# Fitting a minibinder to a Flavobacteriales carrier domain

A methionine sits in the middle of this site, on a helix lined with other nonpolar side chains and ringed by aspartates and glutamates. The target is a carrier domain-containing protein from Flavobacteriales, possibly just one domain of it, and the binder is a 92-residue helical minibinder. All structures here are models, and every effect on binding is computed rather than measured.

Target sequence: MINKVDFLNIVKDQFEDSSSIQLELSDNFKELDSFDSLTGMCIMVAMKDEFDREVTEEEFRKISTVDELYDLVIK

Starting binder: QRVRRRFPRILRRLPALFRFAESVVRKYAPSSSSPEIRRLIRELRPQAARYRALARSPSLSRRQRRAARRRRRVYRLASALLAEVLAERRRQ

Here is the predicted structure of the unmutated complex.
Amino acid sequence: MINKVDFLNIVKDQFEDSSSIQLELSDNFKELDSFDSLTGMCIMVAMKDEFDREVTEEEFRKISTVDELYDLVIK
Amino acid sequence: QRVRRRFPRILRRLPALFRFAESVVRKYAPSSSSPEIRRLIRELRPQAARYRALARSPSLSRRQRRAARRRRRVYRLASALLAEVLAERRRQ
Repeated sequence: MINKVDFLNIVKDQFEDSSSIQLELSDNFKELDSFDSLTGMCIMVAMKDEFDREVTEEEFRKISTVDELYDLVIK
Repeated sequence: QRVRRRFPRILRRLPALFRFAESVVRKYAPSSSSPEIRRLIRELRPQAARYRALARSPSLSRRQRRAARRRRRVYRLASALLAEVLAERRRQ
């Protein structure tokens, strides 16, 4: 089971400005200035590529934080 | 549909991604003129090329290179779906 710090880093990597964003587990990542639909798509692909979990649009729309995404994908 | 033929691996492996991308484009297209859509495609294509180069960069970690490959795929898919909107408008 991946730890939350490593999971958070995978999510941060999907942002175009990954080296400069400030994102914590409890933050709403959809409210970051650099978040857009393309970044959301990259996060969905990363969950399939890294964890074999195909997150649906409906599931993605309902979550807001990295903690929630972790619980959806890992738990 | 023509986009479905261009991305058979995405449809097979990532059907939820394809549906999400179609949904996003469908929501975006009615509020945007054809020149605006062409402009967005012109912005997205150089970014796909940039991420292709980053996916090969020895200065990035393996995780970062995988992220760059993902972003390239997403940009190519989004560009193709937007181009299909333009093609449909020409047929109307």

That methionine is the target's Met41. The binder's third helix lies against it with Leu17, Phe20, Ala21 and Val24. Its fifth helix adds Val74 and a row of arginines facing the target's Asp13, Glu16, Asp49 and Glu50. Edits always refer to the binder, and each variant is built from, and compared with, the best design so far.

## The Glu54 edge and the Met41 patch

The first variant is Pro15Val + Arg19Phe + Tyr75Arg. Pro15 rests against target Glu54, Arg19 grazes target Glu57, and Tyr75 hydrogen-bonds to target Glu16 while touching Leu38. The variant underperforms the start in silico. Arg75 forms a salt bridge with Glu16, but Val15 and Phe19 find no lasting partner. The pose shifts and binder Ala16 loses its backbone hydrogen bond to Glu54, so the new charge pair may not cover losses at the other end.

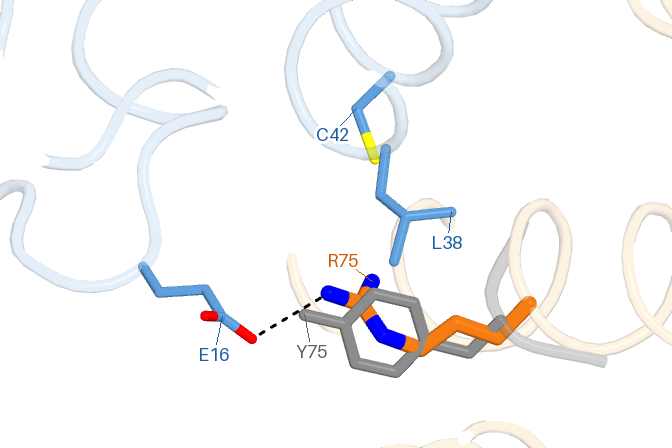
Tyr75Arg beside target Glu16, Leu38 and Cys42, with the old side chain in gray, the new one in orange and target residues in blue. Dashes in these pictures mark polar contacts in a single prediction; the text counts only contacts that most of the models share.

Leu14Tyr changes a loop residue that lies against target Val45 and Lys48. In silico, it comes out about level. The tyrosine keeps those contacts and hydrogen-bonds to target Asp49, while binder Arg73 loses its salt bridge to the same aspartate. One polar interaction seems to replace another.

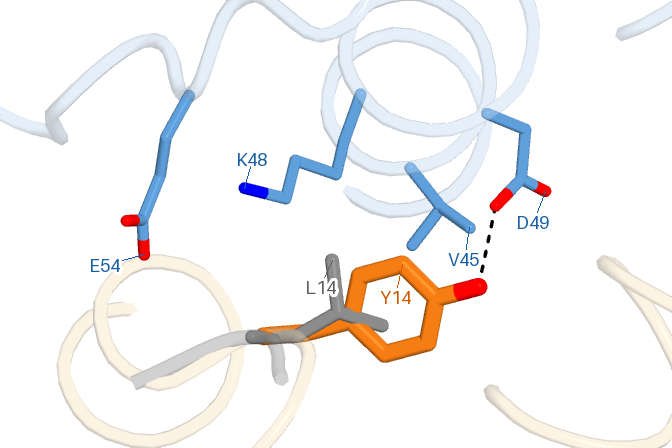
Leu14Tyr with target Val45, Lys48, Asp49 and Glu54.

Next is Leu17Met + Phe20Tyr + Arg72His. Leu17 touches target Met41 and Val45, Phe20 touches target Met41, Met44 and Glu57, and Arg72 has no regular partner. This variant outperforms the start in silico and becomes the best design so far, with all three edits carried forward. Met17 extends to target Met44 and Tyr20 to target Phe60, while His72 stays off the interface. Binder Arg13 also pairs with target Asp49, and binder Tyr51 hydrogen-bonds to target Glu16. Fuller coverage of the nonpolar patch is a plausible cause, though no single edit can take the credit.

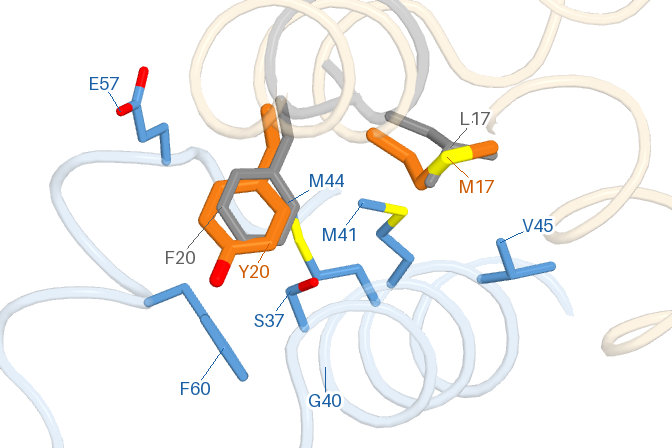
Phe20Tyr and Leu17Met with target Met41, Met44, Val45, Glu57 and Phe60.

## The acidic rim

Arg19Lys + Ala21Leu + Arg71Phe alters a glancing contact with target Glu57, a small residue against target Met41, and a well-connected arginine. Arg71 pairs with target Glu16, touches Cys42, and hydrogen-bonds to Thr39 and the Gln14 backbone. The result underperforms badly in silico, and no reliable pose emerges from which to read contacts. Phenylalanine cannot supply arginine's polar bonds, and leucine may crowd Met41, but both explanations are guesses.

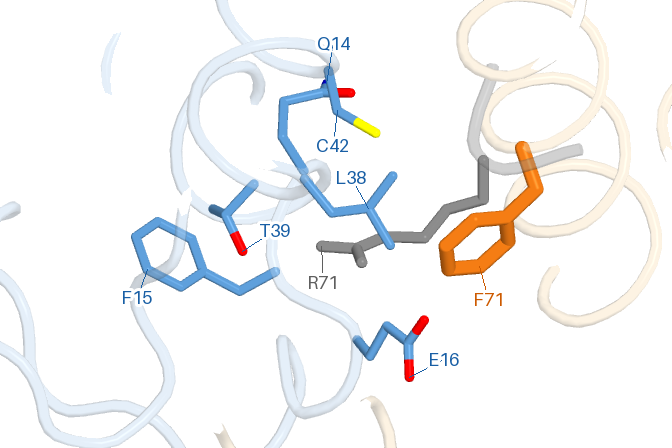
Arg71Phe with target Gln14, Glu16, Thr39 and Cys42.

In Pro15Asn + Arg63His + Tyr75Asn, the outgoing residues supply the contact with target Glu54, a salt bridge to target Asp13, and the contacts with target Glu16 and Leu38, respectively. In silico, the variant underperforms by a wide margin. Asn15 loses Glu54, His63 only brushes Asp13, and Asn75 hardly reaches Leu38. Binder Ala16's backbone bond goes too. The interface probably suffers from loosening in several places at once.

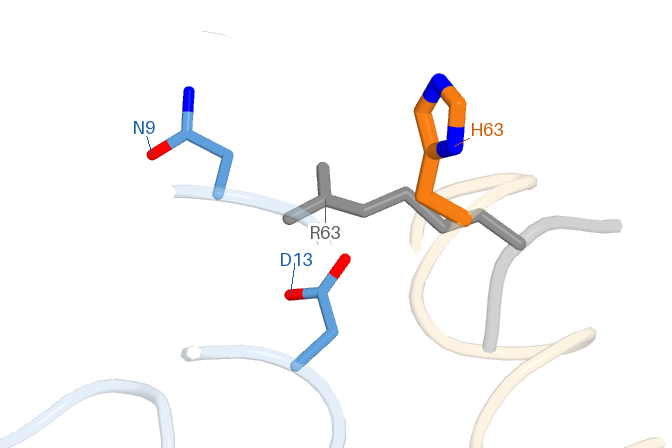
Arg63His with target Asn9 and Asp13.

Leu44Thr + Tyr51Lys + Arg73Gln replaces a leucine that skims target Leu38, the tyrosine bonded to target Glu16, and an arginine paired with target Asp49. The computed result is about unchanged. Thr44 has no steady partner, and Lys51 and Gln73 merely graze target Glu16 and Val45, respectively. The old contacts look dispensable, perhaps because other binder residues also serve both acids.

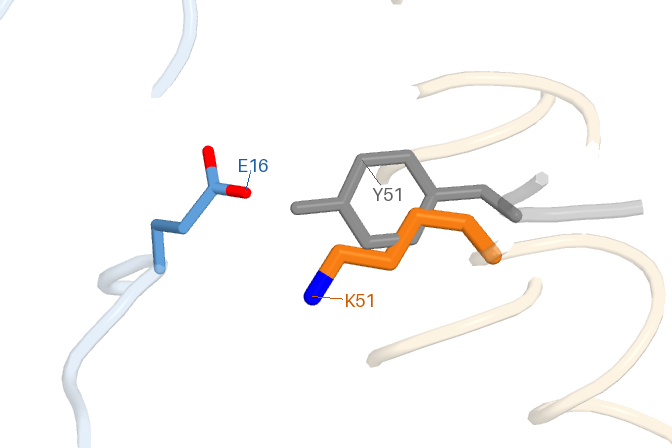
Tyr51Lys beside target Glu16.

Pro15Arg + Arg70Lys + Arg73Phe again edits the proline at target Glu54, along with the Arg73 bridge to target Asp49. Arg70 lies across target Val45 and Ala46 and pairs with Asp49 and Glu50. This combination heavily underperforms in silico. Its pose is too uncertain to interpret, so the damage cannot be assigned to any one edit.

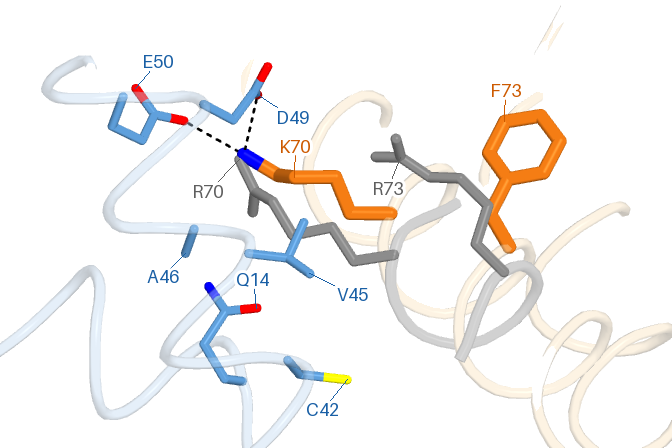
Arg70Lys and Arg73Phe with target Val45, Ala46, Asp49 and Glu50.

With Pro15Leu + Met17Gln + Arg66Tyr, the edits fall on the proline at target Glu54, the methionine over target Met41, Met44 and Val45, and a salt bridge to target Glu50. A large drop follows: the variant underperforms in silico. Leu15 and Tyr66 make no lasting contact. Gln17 keeps Val45 and bonds to target Asp49 but leaves both methionines, and binder Ala16's backbone bond disappears. A polar amide is probably a poor cover for this greasy surface, although the other edits may share the blame.

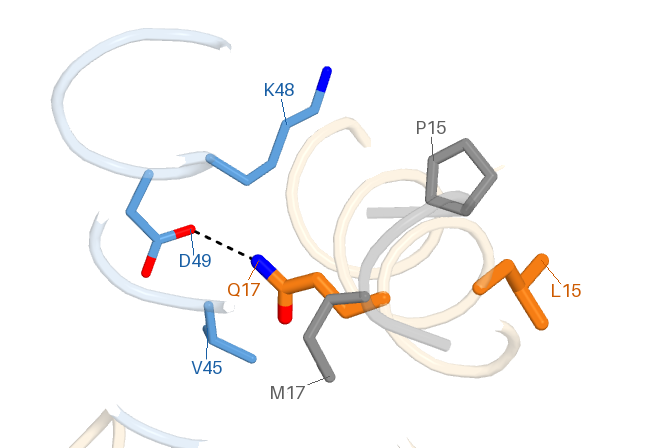
Met17Gln and Pro15Leu near target Val45, Lys48 and Asp49, with the old binder laid onto the new pose.

Arg19Ala trims a side chain that only skims target Glu57. It neither outperforms nor underperforms to any clear degree in silico. Alanine is just as marginal a contact, which suggests that this arginine contributes little despite the nearby acid.

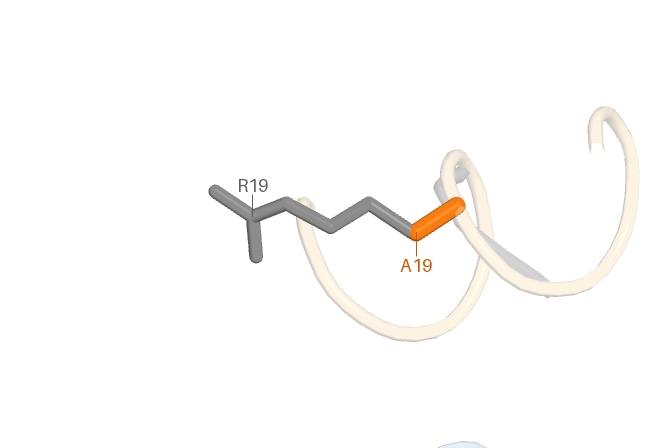
Arg19Ala, with no target residue close enough to be drawn.

Arg13Trp + Leu44Ala + Arg63Phe replaces arginines paired with target Asp49 and Asp13, plus the leucine that skims target Leu38. The variant underperforms severely in silico. Trp13 settles against target Val45, Ala44 has no regular contact, and Phe63 scarcely meets Asp13. The aromatic rings apparently fail to make up for the salt bridges. Both variants that remove Arg63 fare poorly, though neither isolates it.

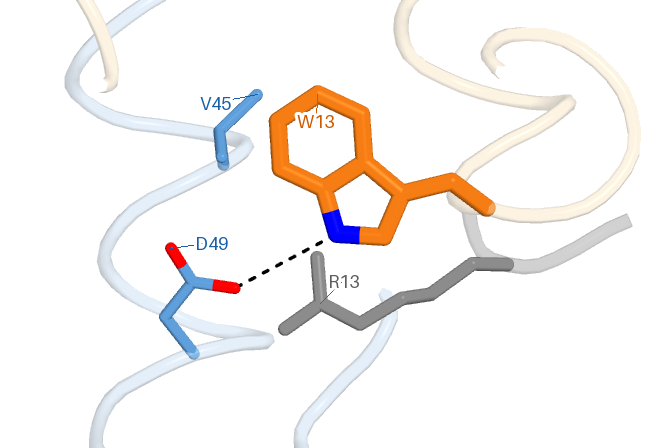
Arg13Trp with target Val45 and Asp49.

## Glu57 and the surface around Met41

Ser23Thr adds a methyl group to a residue that hydrogen-bonds to target Glu57. The variant ties, roughly, with the best design so far in silico. Threonine keeps the bond and adds some packing against the glutamate, so either small hydroxyl side chain seems to serve.

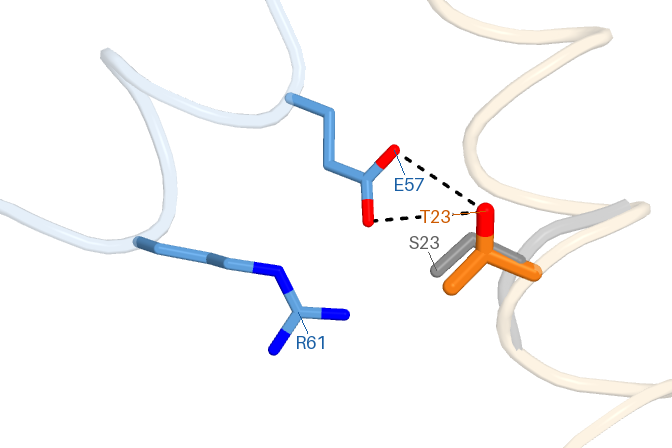
Ser23Thr with target Glu57 and Arg61.

Val74Ala shortens a side chain nestled among target Leu38, Met41 and Cys42. On its own, this edit underperforms by a large margin in silico. Alanine reaches only Met41, and binder Met17 also loses target Met44. Valine's branched shape probably fills a space that a lone methyl leaves open.

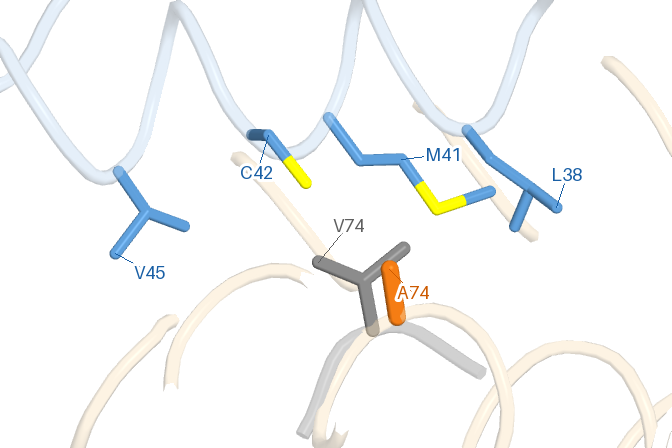
Val74Ala with target Leu38, Met41, Cys42 and Val45.

Pro30Ala + Ala67Val + Val74Ala combines that same edit with changes to a loop proline off the interface and an alanine that grazes target Asp13. It underperforms in silico, plainly but less severely. Ala74 again touches only target Met41, and Ala30 stays off the target. Val67 now leans on Asp13, and binder Arg71 gains hydrogen bonds to the target backbone at Asp13 and Phe15, which may partly offset the gap.

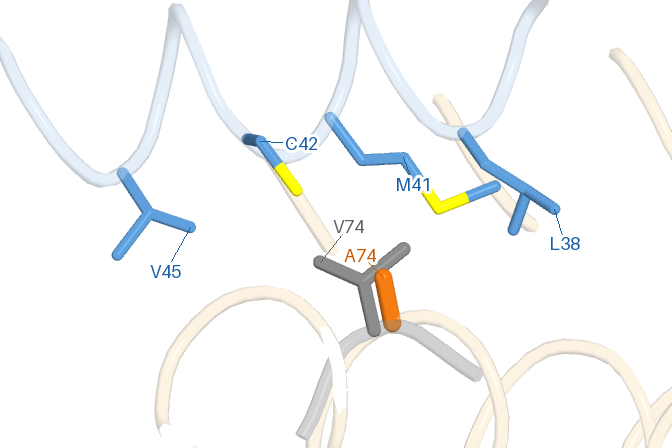
Val74Ala in the combined variant, with target Leu38, Met41, Cys42 and Val45.

Ala21Lys + Leu44Ile + Tyr51Trp edits the alanine against target Met41, the leucine near target Leu38, and the tyrosine bonded to target Glu16. In silico it greatly underperforms. Lys21 and Ile44 hold no steady contact, Trp51 touches Glu16 without the hydrogen bond, and binder Leu14 and Ala16 lose contacts. Since an earlier variant tolerates changes at positions 44 and 51, suspicion falls on the long, charged lysine beside Met41, though it is never tested alone.

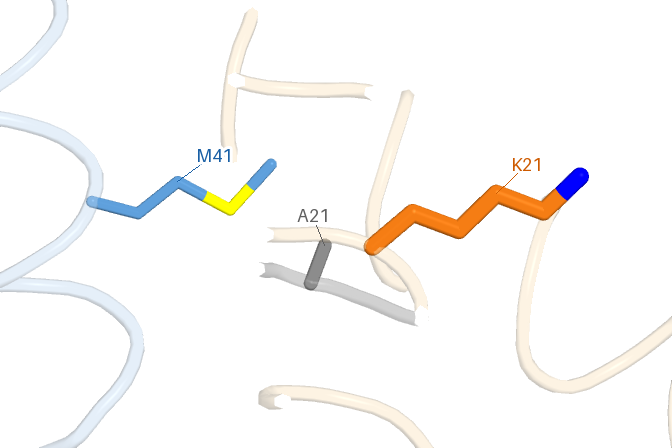
Ala21Lys beside target Met41.

## Around Met44 and Val45

Leu14Gln + Met17Leu + Arg66Gln changes the loop leucine on target Val45 and Lys48, the methionine over target Met41, Met44 and Val45, and the arginine paired with target Glu50. There is little to choose between this variant and the best design so far in silico. Leu17 gives up Met44 and Gln66 only brushes Glu50, while Gln14 bonds to the Met44 backbone and touches target Lys48 and Glu54. Either the losses are minor or the glutamine at position 14 balances them.

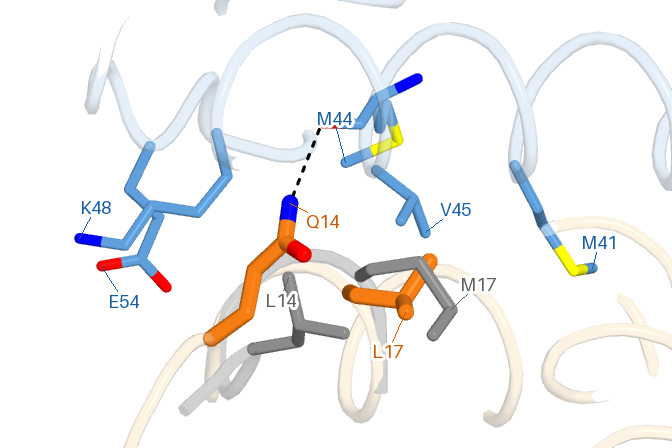
Met17Leu and Leu14Gln with target Met41, Met44, Val45, Lys48 and Glu54.

Tyr20Val swaps out the ring that spans target Met41, Met44, Glu57 and Phe60. The variant underperforms sharply in silico. Valine still touches both methionines and picks up target Val45, but it loses Glu57 and Phe60, and binder Leu14 leaves its partners. Hydrophobicity alone seems insufficient here, and the reach of an aromatic ring is likely what matters.

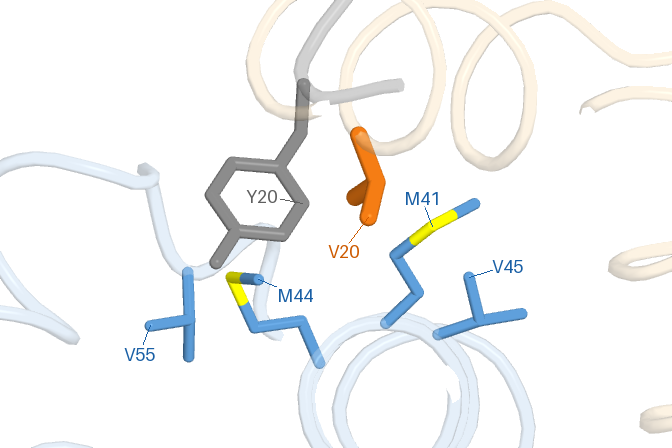
Tyr20Val with target Met41, Met44, Val45 and Val55, with the old binder laid onto the new pose.

Met17Ser is a single edit to the side chain covering target Met41, Met44 and Val45. Computed binding falls steeply, so it underperforms. Serine retains only Val45, and binder Pro15 slips off target Glu54. Together with the leucine and glutamine variants, this suggests that position 17 needs a sizeable nonpolar side chain that reaches Met41.

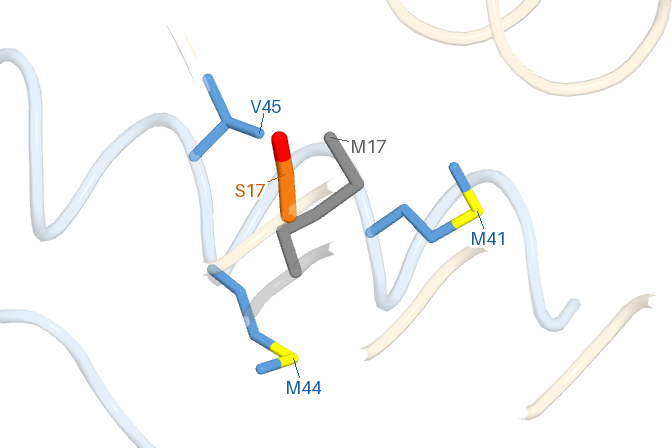
Met17Ser with target Met41, Met44 and Val45.

Pro15Ser changes only the proline that rests on target Glu54, at the start of the binder's third helix. In silico, the serine version underperforms by a long way. It makes only faint contact with Glu54, and binder Leu14 loses target Lys48. Proline's rigid ring may both provide packing and position the neighbouring backbone. That would fit the poor results of variants with valine, asparagine, arginine or leucine here.

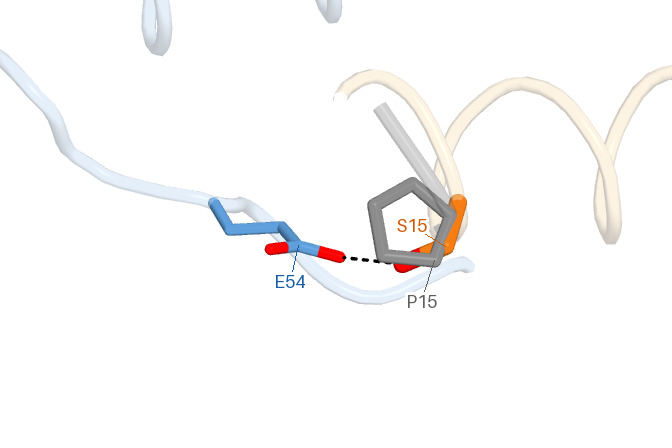
Pro15Ser beside target Glu54.

Arg70Ile replaces the arginine that lies across target Val45 and Ala46 and forms salt bridges with Asp49 and Glu50. This variant outperforms the best design so far in silico, and the edit is kept. Isoleucine gives up the salt bridges and sits against target Cys42, Val45 and Ala46. The surface directly beneath this position is nonpolar, so a branched hydrocarbon probably suits it better than a flexible, charged chain. Binder Arg66 and Arg73 still pair with the acids.

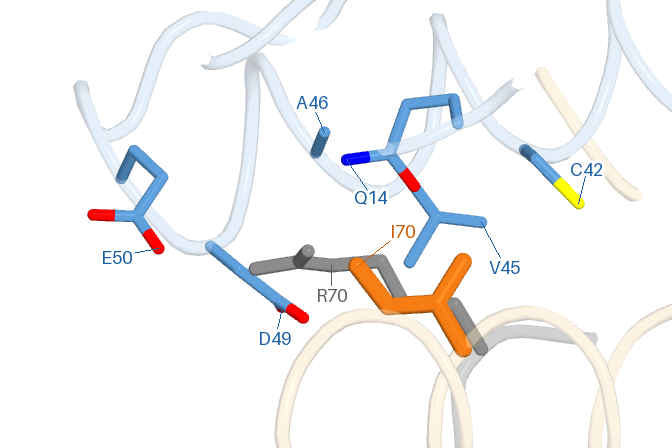
Arg70Ile with target Cys42, Val45, Ala46, Asp49 and Glu50.

## What this target wants

The best design overall carries Leu17Met + Phe20Tyr + Arg70Ile + Arg72His. It outperforms the start in silico, and its interface is predicted with confidence.

Final binder: QRVRRRFPRILRRLPAMFRYAESVVRKYAPSSSSPEIRRLIRELRPQAARYRALARSPSLSRRQRRAARIRHRVYRLASALLAEVLAERRRQ

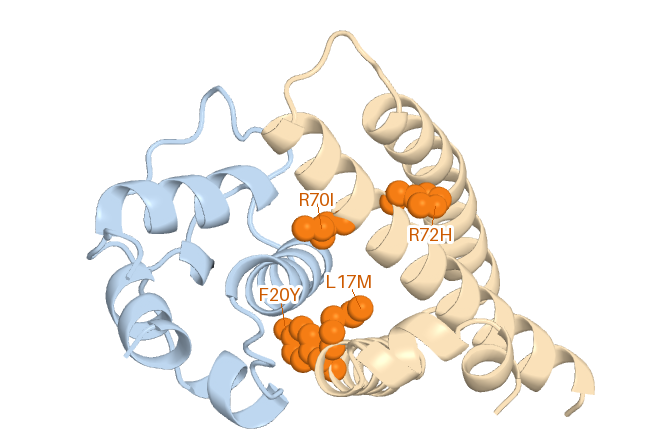
The whole final complex, with the target in pale blue, the binder in pale orange and the side chains that differ from the start as orange spheres.

The predictions favor close nonpolar cover over the target's Leu38, Met41, Cys42, Met44, Val45 and Ala46. On the binder, that means methionine or leucine at 17, an aromatic ring at 20 reaching toward target Phe60, isoleucine at 70 and valine at 74. They also favor proline at 15, next to the Ala16 backbone bond with target Glu54. Alanine looks the safer choice at 21, although larger residues appear there only alongside other edits.

Around the rim, the models support keeping binder Arg63 at target Asp13, Arg71 at target Gln14 and Glu16, and Tyr75 at target Glu16 and Leu38, again on evidence from combined edits. Binder positions 14, 19, 23, 44, 51, 66 and 73 each accept at least one substitution with little computed change.

What the predictions disfavor is shrinking binder residues 17, 20 or 74, making 17 polar, replacing Pro15, or stripping several rim contacts that include Arg63. Despite the target's many acids, they favor a nonpolar side chain where the surface underneath is nonpolar, even at the cost of a salt bridge.